Mutations in an antibody Fv against an ArsR family regulator

The target was an ArsR family transcriptional regulator from Bacteroidales.

Target sequence: MDVNYKIIDTRRIMDYISSCPEAVLVEDIIRHSGADKLRVYPALFELEQSGWLEVTEREELGAPMMVRQQR

Starting Fv, with VH and VL each numbered sequentially: VH: QVQLVQSGAEVKKPGASVKVSCKGSGYTFTKHNMHWVRQAPGQRLEWIGEIFPSIGNTKYNQKFKGRVTLTVDISASTAYMELSSLRSEDTAVYYCARGGAEIPYTFDIWGQGTLVTVSS VL: DVVMTQSPLSLPVTPGEPASISCRSSQSLYLFEGMTFLNWYLQKPGQSPQLLIYGASNRASGVPDRFSGSGSGTDFTLKISRVEAEDVGVYYCMQSLRRPWTFGQGTKVEIK

Folding the sequences together gives this model.
Amino acid sequence: MDVNYKIIDTRRIMDYISSCPEAVLVEDIIRHSGADKLRVYPALFELEQSGWLEVTEREELGAPMMVRQQR
Amino acid sequence: QVQLVQSGAEVKKPGASVKVSCKGSGYTFTKHNMHWVRQAPGQRLEWIGEIFPSIGNTKYNQKFKGRVTLTVDISASTAYMELSSLRSEDTAVYYCARGGAEIPYTFDIWGQGTLVTVSS
Amino acid sequence: DVVMTQSPLSLPVTPGEPASISCRSSQSLYLFEGMTFLNWYLQKPGQSPQLLIYGASNRASGVPDRFSGSGSGTDFTLKISRVEAEDVGVYYCMQSLRRPWTFGQGTKVEIK
Repeated sequence: MDVNYKIIDTRRIMDYISSCPEAVLVEDIIRHSGADKLRVYPALFELEQSGWLEVTEREELGAPMMVRQQR
Repeated sequence: QVQLVQSGAEVKKPGASVKVSCKGSGYTFTKHNMHWVRQAPGQRLEWIGEIFPSIGNTKYNQKFKGRVTLTVDISASTAYMELSSLRSEDTAVYYCARGGAEIPYTFDIWGQGTLVTVSS
Repeated sequence: DVVMTQSPLSLPVTPGEPASISCRSSQSLYLFEGMTFLNWYLQKPGQSPQLLIYGASNRASGVPDRFSGSGSGTDFTLKISRVEAEDVGVYYCMQSLRRPWTFGQGTKVEIK
């Protein structure tokens, strides 16, 4: 009975990013994707490492601030 | 009960347009994106595009570039697909399909299909 | 576009016997661990398609356990351990990693 919410939330984040015509704020992903807030940044990291995602703007300390699907 | 109900069959001439409706019921319409898929006789299923109701943004299969428009009427819980400049090759059954919310990137509920026949 | 290729295209079966359907994609559908974007649908005669399997191997709600999916990367298999009369119809694989989302040709399963 192990539902992998990491995988489910990653798909939610991908779907939200894809729904937007331009780069999106990570803050909007947290508010609107339906993914658990605590899973957002880890998922963005994995998506960036996989080449699916591009970080277009970062906060001063390096955390992603704006992202889009790479293509 | 979750249900997608599509408008009835259409017969069109080449060059015309068709607009197919898809009414959702039994769920929160804006929590799920809506996809459109068609199947011509003897051909594989073909993804046309999707619309994200809460934002209104769309993604289209480039094969239909410039000929398809997807819209929604949130107050009526209804999605629409308009296909213009019809050709005989567009004869197909057109389905709306709801994107999964718990399991995104799936089609968890489908409409009954709408036959569009394009003939001279 | 990612090309999806199914085999066989026609699969006559005897009830009670196993069935196996192959699907191959022209590009990997694997993104990272646990993230494979391969789905299976069944279209029974006179009905709309219905979701059977998502993520290559996970059964959708209400799908009997005689259906199982497997595979990774580019090669995928749907198995029915013992075919029942209600299992007839056309089976489609679909990829949802890269738009446009694309389907296989379909495999028609029928009772012989």

Every structure and every effect on binding described here came from computation, not from an experiment.

Variant 1. We began with VL p.Leu97Ile in CDR-L3, and the modelled interaction got weaker. The leucine had only grazed target Met14 and Trp52. With isoleucine, which branches closer to the backbone, no reliable pose emerged, so contacts could not explain the loss. The starting design remained our template, the best design so far.

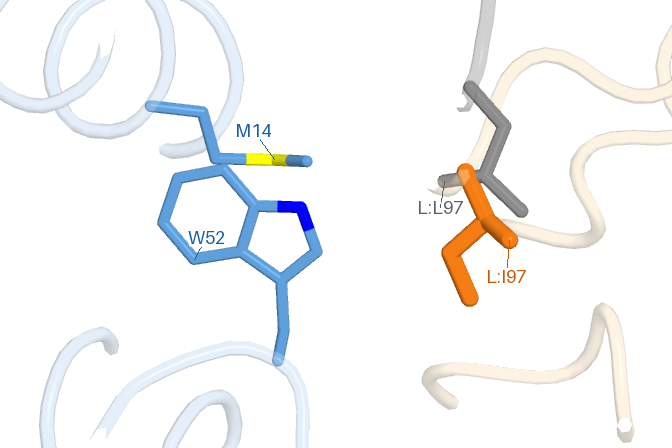
VL p.Leu97Ile is shown beside target Met14 and Trp52, with the old side chain gray, the new one orange and target residues blue. These views use one predicted model apiece and draw its polar contacts as dashes; the text goes by what most predictions agree on, which may be fewer bonds.

Variant 2. Next came VH p.Tyr105Ser in CDR-H3 with VL p.Phe37Leu in CDR-L1, which made the modelled interaction stronger. The tyrosine had lain against target Met14 and Asp15, hydrogen bonding to their backbone and to Ser18. Serine instead engaged Asp15 through both backbone and side chain, a hydroxyl being a natural partner for a carboxylate. Leucine kept the phenylalanine's contact with target Met14 but gave up Arg11, and VL Arg98 gained a hydrogen bond to the backbone of target Gln70. Neither mutation could be credited alone, and both entered the template.

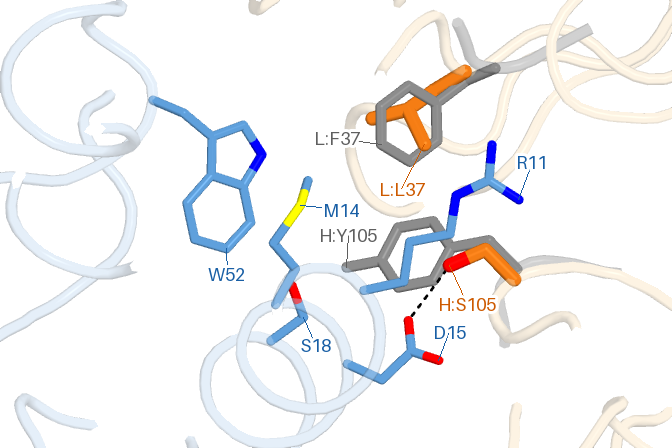
VH p.Tyr105Ser and VL p.Phe37Leu are shown with target Arg11, Met14, Asp15, Ser18 and Trp52.

Variant 3. With VH p.Phe52Tyr in CDR-H2 and VL p.Met35Ile in CDR-L1, the predicted interaction weakened. The phenylalanine had rested on target Asp15, Tyr16 and Ser19, and the methionine on Ile7, Thr10 and Arg11. The variant could not be placed with confidence, and this pair alone did not show which mutation was responsible.

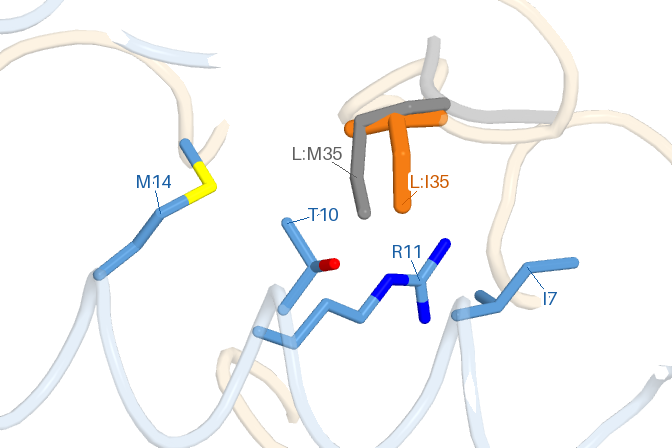
VL p.Met35Ile is shown with target Ile7, Thr10, Arg11 and Met14.

Variant 4. Combining VL p.Tyr54Val in the framework with VL p.Leu97Glu left the modelled interaction far weaker. The tyrosine had scarcely reached target Arg11, whereas the template's leucine sat against Trp52 and used its backbone to hydrogen bond with Trp52 and Gln69. A charge in that nonpolar contact may have been costly, but with two mutations and no dependable pose, this remained a guess.

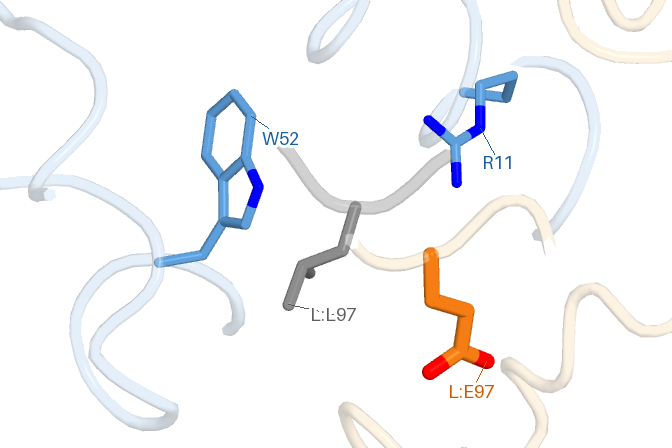
VL p.Leu97Glu is shown with target Arg11 and Trp52.

Variant 5. On its own, VH p.Phe52Tyr left the modelled interaction about the same. The ring still met target Tyr16 and Ser19, and the tyrosine added hydrogen bonds to the backbone of Asp15 and Tyr16. Perhaps these merely repaid the cost of taking a hydroxyl out of water. The template kept phenylalanine, and suspicion for variant 3 shifted to VL p.Met35Ile.

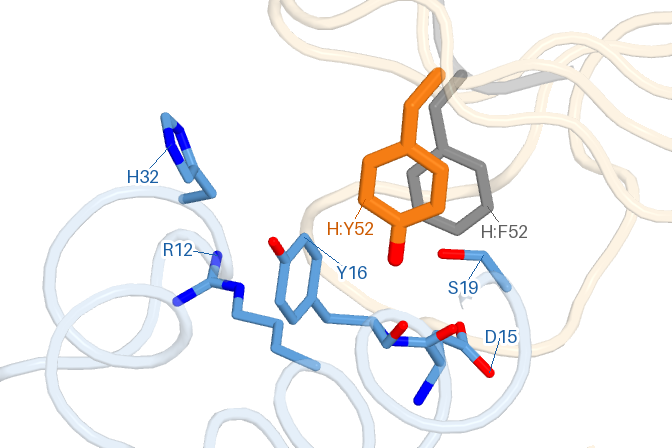
VH p.Phe52Tyr is shown with target Arg12, Asp15, Tyr16, Ser19 and His32.

Variant 6. VH p.Pro104Leu in CDR-H3 weakened the predicted interaction. Proline had nestled against target Ile8 and Arg11, while leucine yielded no trustworthy pose. Because proline restricts the backbone, it may have been shaping the loop as well as touching the helix.

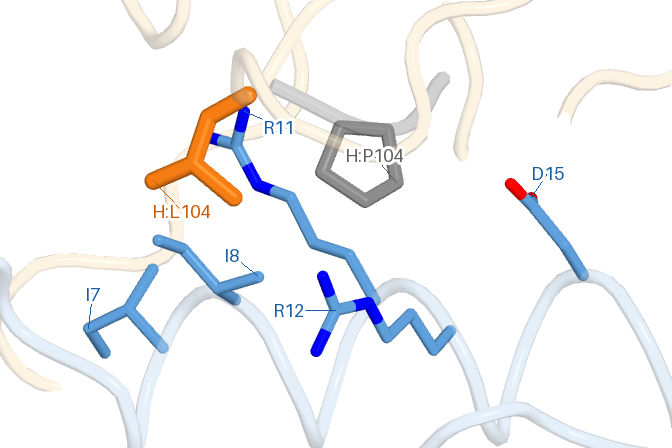
VH p.Pro104Leu is laid onto the template's pose, beside target Ile7, Ile8, Arg11, Arg12 and Asp15.

Variant 7. After VL p.Trp101Phe in CDR-L3, the modelled interaction was essentially unchanged. Tryptophan had only brushed target Asp15, and phenylalanine made no lasting contact, so there was apparently little to lose. Tryptophan stayed.

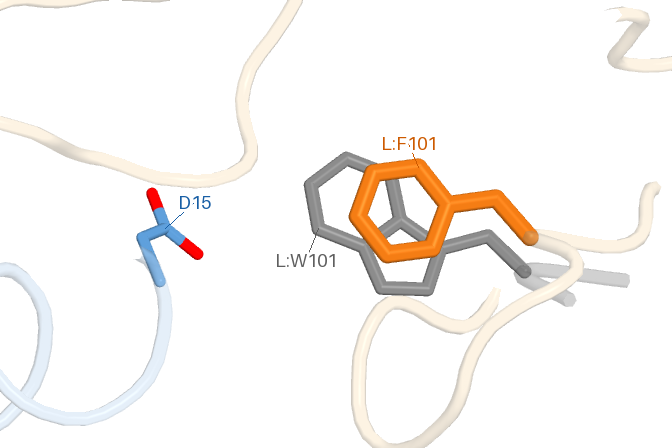
VL p.Trp101Phe is shown with target Asp15.

Variant 8. Two CDR-L1 mutations, VL p.Leu31Trp and VL p.Met35Ile, made the modelled interaction much weaker. Leucine had fitted against target Met14, Ser50 and Trp52, and methionine along Ile7, Thr10 and Arg11. No convincing pose replaced these contacts. The bulky indole may have crowded its site, compounding an already suspect isoleucine, although the tryptophan was never tested alone.

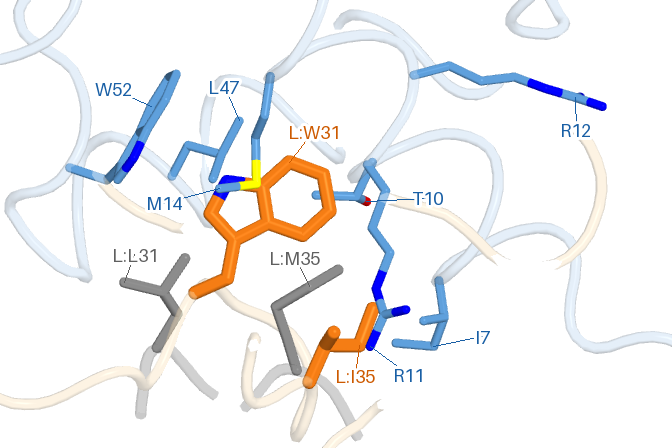
VL p.Leu31Trp and VL p.Met35Ile are laid onto the template's pose, near target Ile7, Thr10, Arg11, Met14, Leu47 and Trp52.

Variant 9. VL p.Leu31Val and VL p.Leu37Val shortened two CDR-L1 side chains, and the predicted interaction got weaker. VL Val31 retained target Trp52 but lost Met14 and Ser50, while VL Val37 now hardly reached Met14. A new contact between VH Lys59 and target Ser19 did not compensate. The likeliest reading was that the valines left hydrophobic Met14 poorly covered.

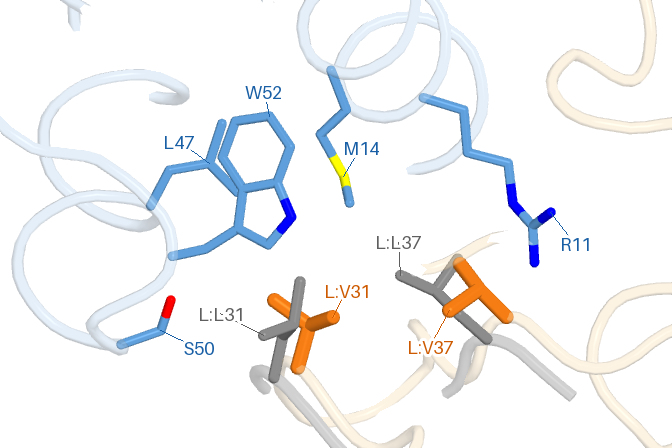
VL p.Leu31Val and VL p.Leu37Val are shown with target Arg11, Met14, Leu47, Ser50 and Trp52.

Variant 10. VL p.Arg99Lys in CDR-L3 strengthened the modelled interaction. Arginine had formed a salt bridge with target Asp15 and leaned on Ser18. Lysine gave up the bridge, kept the packing and added a hydrogen bond to Ser18. The shorter cation may have suited that spot better, particularly with VH Ser105 already serving Asp15. Lysine joined the template.

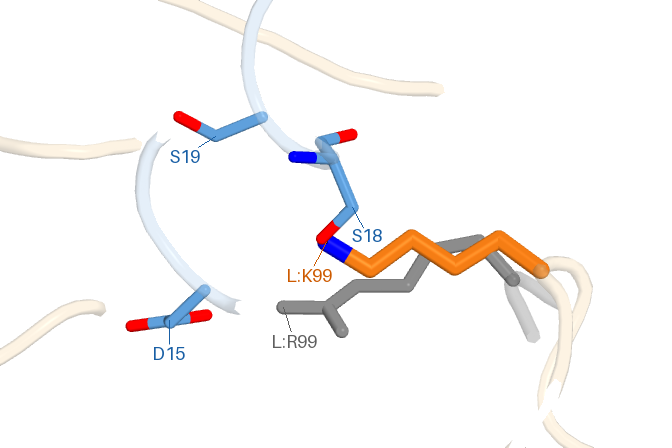
VL p.Arg99Lys is shown with target Asp15, Ser18 and Ser19.

Variant 11. With VH p.Asn57Ser in CDR-H2, the modelled interaction became far stronger. Asparagine had skimmed target Tyr16, Ser19 and Cys20, and serine skimmed only Ser19, so its own contacts explained little. Elsewhere, new packing joined VH Glu50 to target Ser19, VH Phe52 to target His32 and VL Phe32 to target Leu47, while VH Ile55 left target Tyr16. The smaller residue plausibly let the other side chains settle closer. It was carried forward.

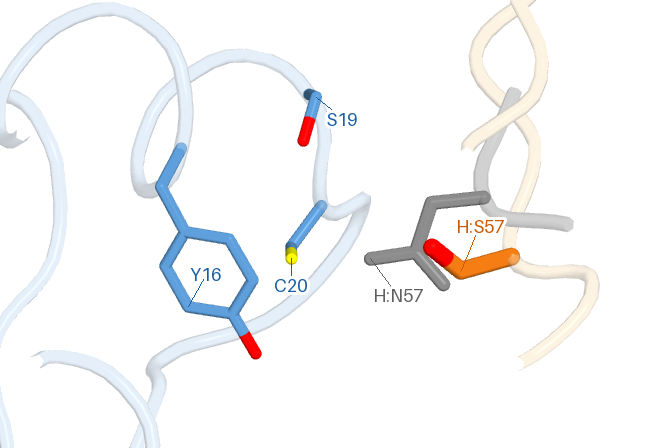
VH p.Asn57Ser is shown with target Tyr16, Ser19 and Cys20.

Variant 12. On this template, VH p.Pro104Leu made the predicted interaction far weaker. Proline had touched target Ile8, Arg11 and Arg12, but leucine reached only Arg11. VH Glu50 lost target Ser19, and VH Phe52 lost Tyr16 and His32, despite gains elsewhere at target Thr10 and Arg11. This suggested that proline helped to seat CDR-H2 as well as its own loop.

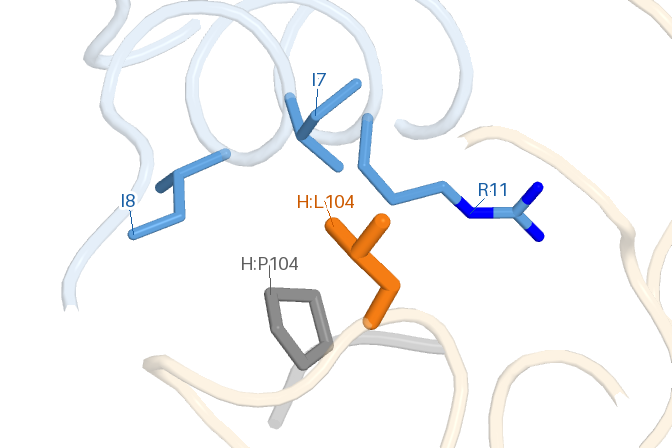
VH p.Pro104Leu is shown with target Ile7, Ile8 and Arg11, with the template laid onto the variant's pose.

Variant 13. Pairing VH p.Ala101Ile in CDR-H3 with VL p.Arg98His in CDR-L3 made little difference to the modelled interaction. Isoleucine preserved alanine's backbone hydrogen bond to target Arg12 and added packing there. Histidine bonded to target Gln69, where arginine had bonded to the backbone of Gln70. VL Leu37 moved from target Met14 to Arg11, and VL Leu97 gained packing against target Trp52. The exchanges seemed to balance, and neither mutation was kept.

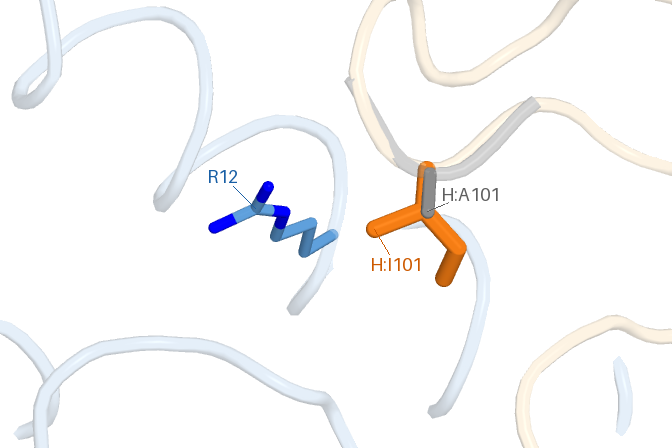
VH p.Ala101Ile is shown with target Arg12.

Variant 14. With VH p.Lys31Ser in CDR-H1, the predicted interaction held roughly steady. Neither residue consistently touched the target, which probably explained the indifference. The template kept lysine.

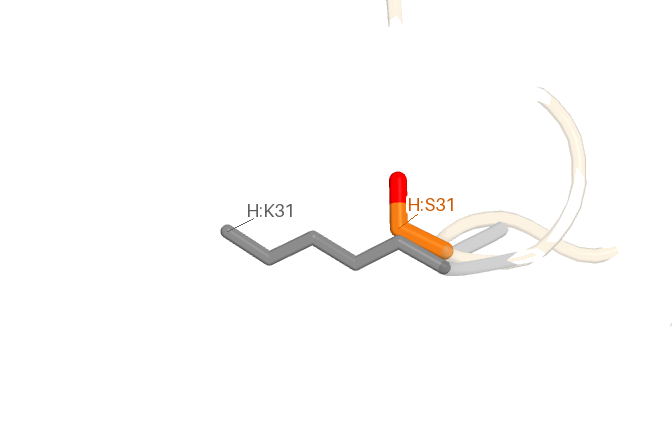
VH p.Lys31Ser is shown with no target residue near enough to draw.

Variant 15. VL p.Leu97Trp produced a much weaker modelled interaction. The backbone hydrogen bonds to target Trp52 and Gln69 survived, and the indole even packed against Trp52. However, VL Phe32 lost target Leu47 and Ser50, and VL Met35 lost target Met14. The large ring apparently gained its contact at the expense of CDR-L1.

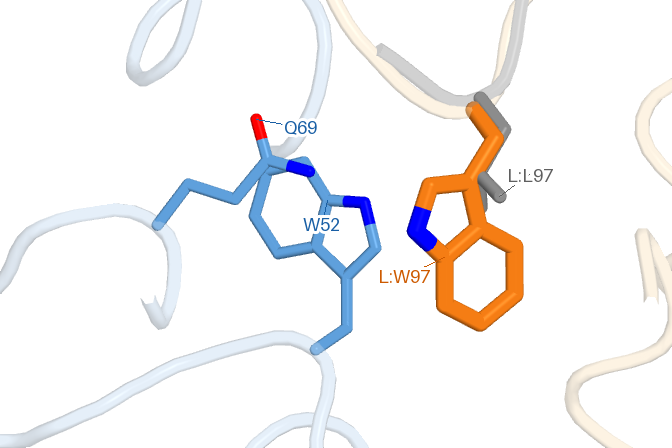
VL p.Leu97Trp is shown with target Trp52 and Gln69.

Variant 16. VH p.Ser105Leu left the modelled interaction about level. Serine's hydrogen bonds to target Asp15 gave way to packing against Arg11, Met14 and Asp15. Among other shifts, VH Ala101 lost its bond to target Arg12, and VH Glu50 came near the like charge of target Asp15. Added nonpolar contact may have offset those costs. Serine stayed.

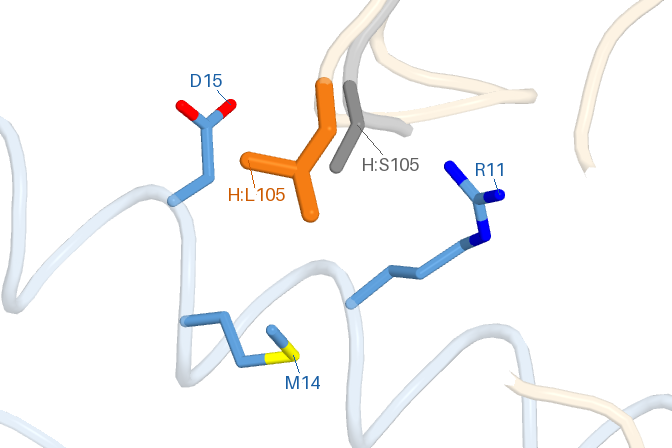
VH p.Ser105Leu is shown with target Arg11, Met14 and Asp15.

Variant 17. At the same position, VH p.Ser105His made the predicted interaction far weaker. Histidine also traded serine's bonds for packing against target Arg11, Met14 and Asp15, and it bonded to the backbone of Arg11. Meanwhile VH Phe52, VL Phe32 and VL Trp101 lost target His32, Leu47 and Asp15, respectively. Since leucine was tolerated, the rigid ring seemed a likelier culprit than size alone.

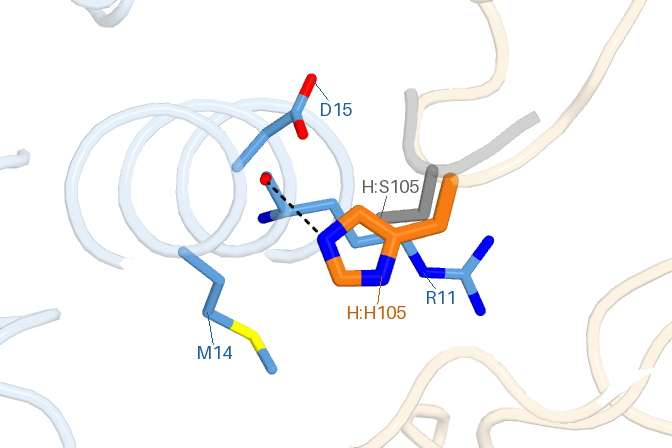
VH p.Ser105His is shown with target Arg11, Met14 and Asp15.

Variant 18. With VL p.Met35Trp, the modelled interaction got weaker. Like methionine, tryptophan touched target Ile7, Thr10, Arg11 and Met14, but the pose shifted. VH Phe52 exchanged target Tyr16 and His32 for Asp15, and VH Glu50 left target Ser19 and approached the negative Asp15. A new bond from VH Lys59 to the backbone of target Ser18 was evidently not enough. Accommodating the ring seemed to disturb the VH side.

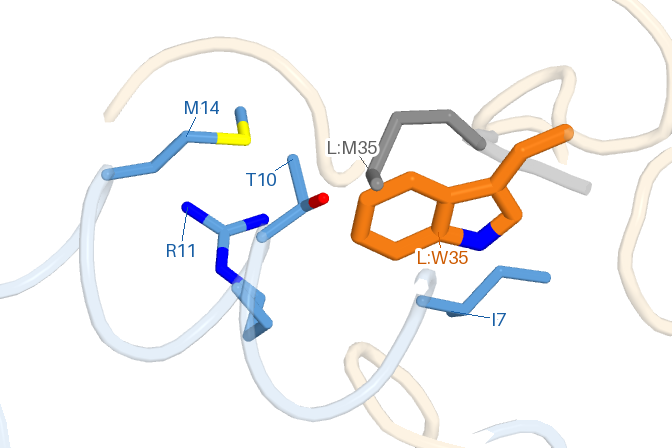
VL p.Met35Trp is shown with target Ile7, Thr10, Arg11 and Met14.

The best design overall was variant 11, carrying VH p.Asn57Ser, VH p.Tyr105Ser, VL p.Phe37Leu and VL p.Arg99Lys. Its modelled interaction was far stronger than the starting design's, and its interface was predicted with confidence.

Final Fv: VH: QVQLVQSGAEVKKPGASVKVSCKGSGYTFTKHNMHWVRQAPGQRLEWIGEIFPSIGSTKYNQKFKGRVTLTVDISASTAYMELSSLRSEDTAVYYCARGGAEIPSTFDIWGQGTLVTVSS VL: DVVMTQSPLSLPVTPGEPASISCRSSQSLYLFEGMTLLNWYLQKPGQSPQLLIYGASNRASGVPDRFSGSGSGTDFTLKISRVEAEDVGVYYCMQSLRKPWTFGQGTKVEIK

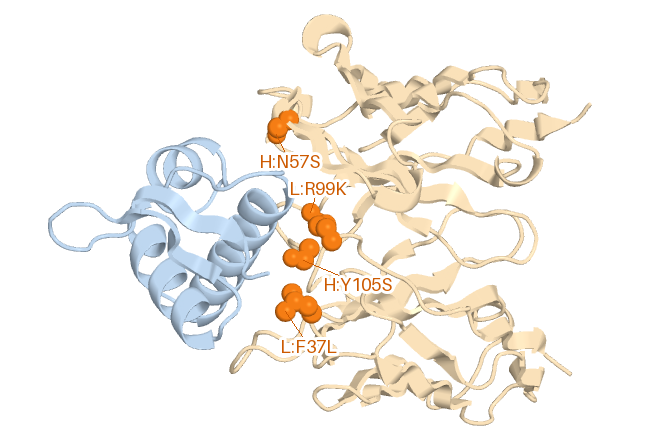
The whole final complex is shown with the target pale blue, the binder pale orange and side chains that differ from the start as orange spheres.

So what did this target want? In VL, the predictions favored medium-sized nonpolar side chains around target Met14: leucines at 31 and 37 and a flexible methionine at 35, with VL Phe32 against target Glu46, Leu47 and Ser50. They preferred leucine at VL 97, whose backbone bonded to target Trp52 and Gln69, and lysine at VL 99 beside target Ser18.

In VH, they favored a small serine at 57, an aromatic ring at 52 against target Tyr16, and proline at 104 against the helix, near the salt bridge from VH Glu102 to target Arg12. At VH 105, facing target Asp15, serine and leucine served about equally.

The predictions argued against replacing that proline, shortening both CDR-L1 leucines, or placing histidine at VH 105 or tryptophan at VL 35 or 97. Isoleucine was also disfavored at VL 97, and probably at VL 35. A bigger side chain often kept or gained contacts locally while the rest of the modelled interface lost them.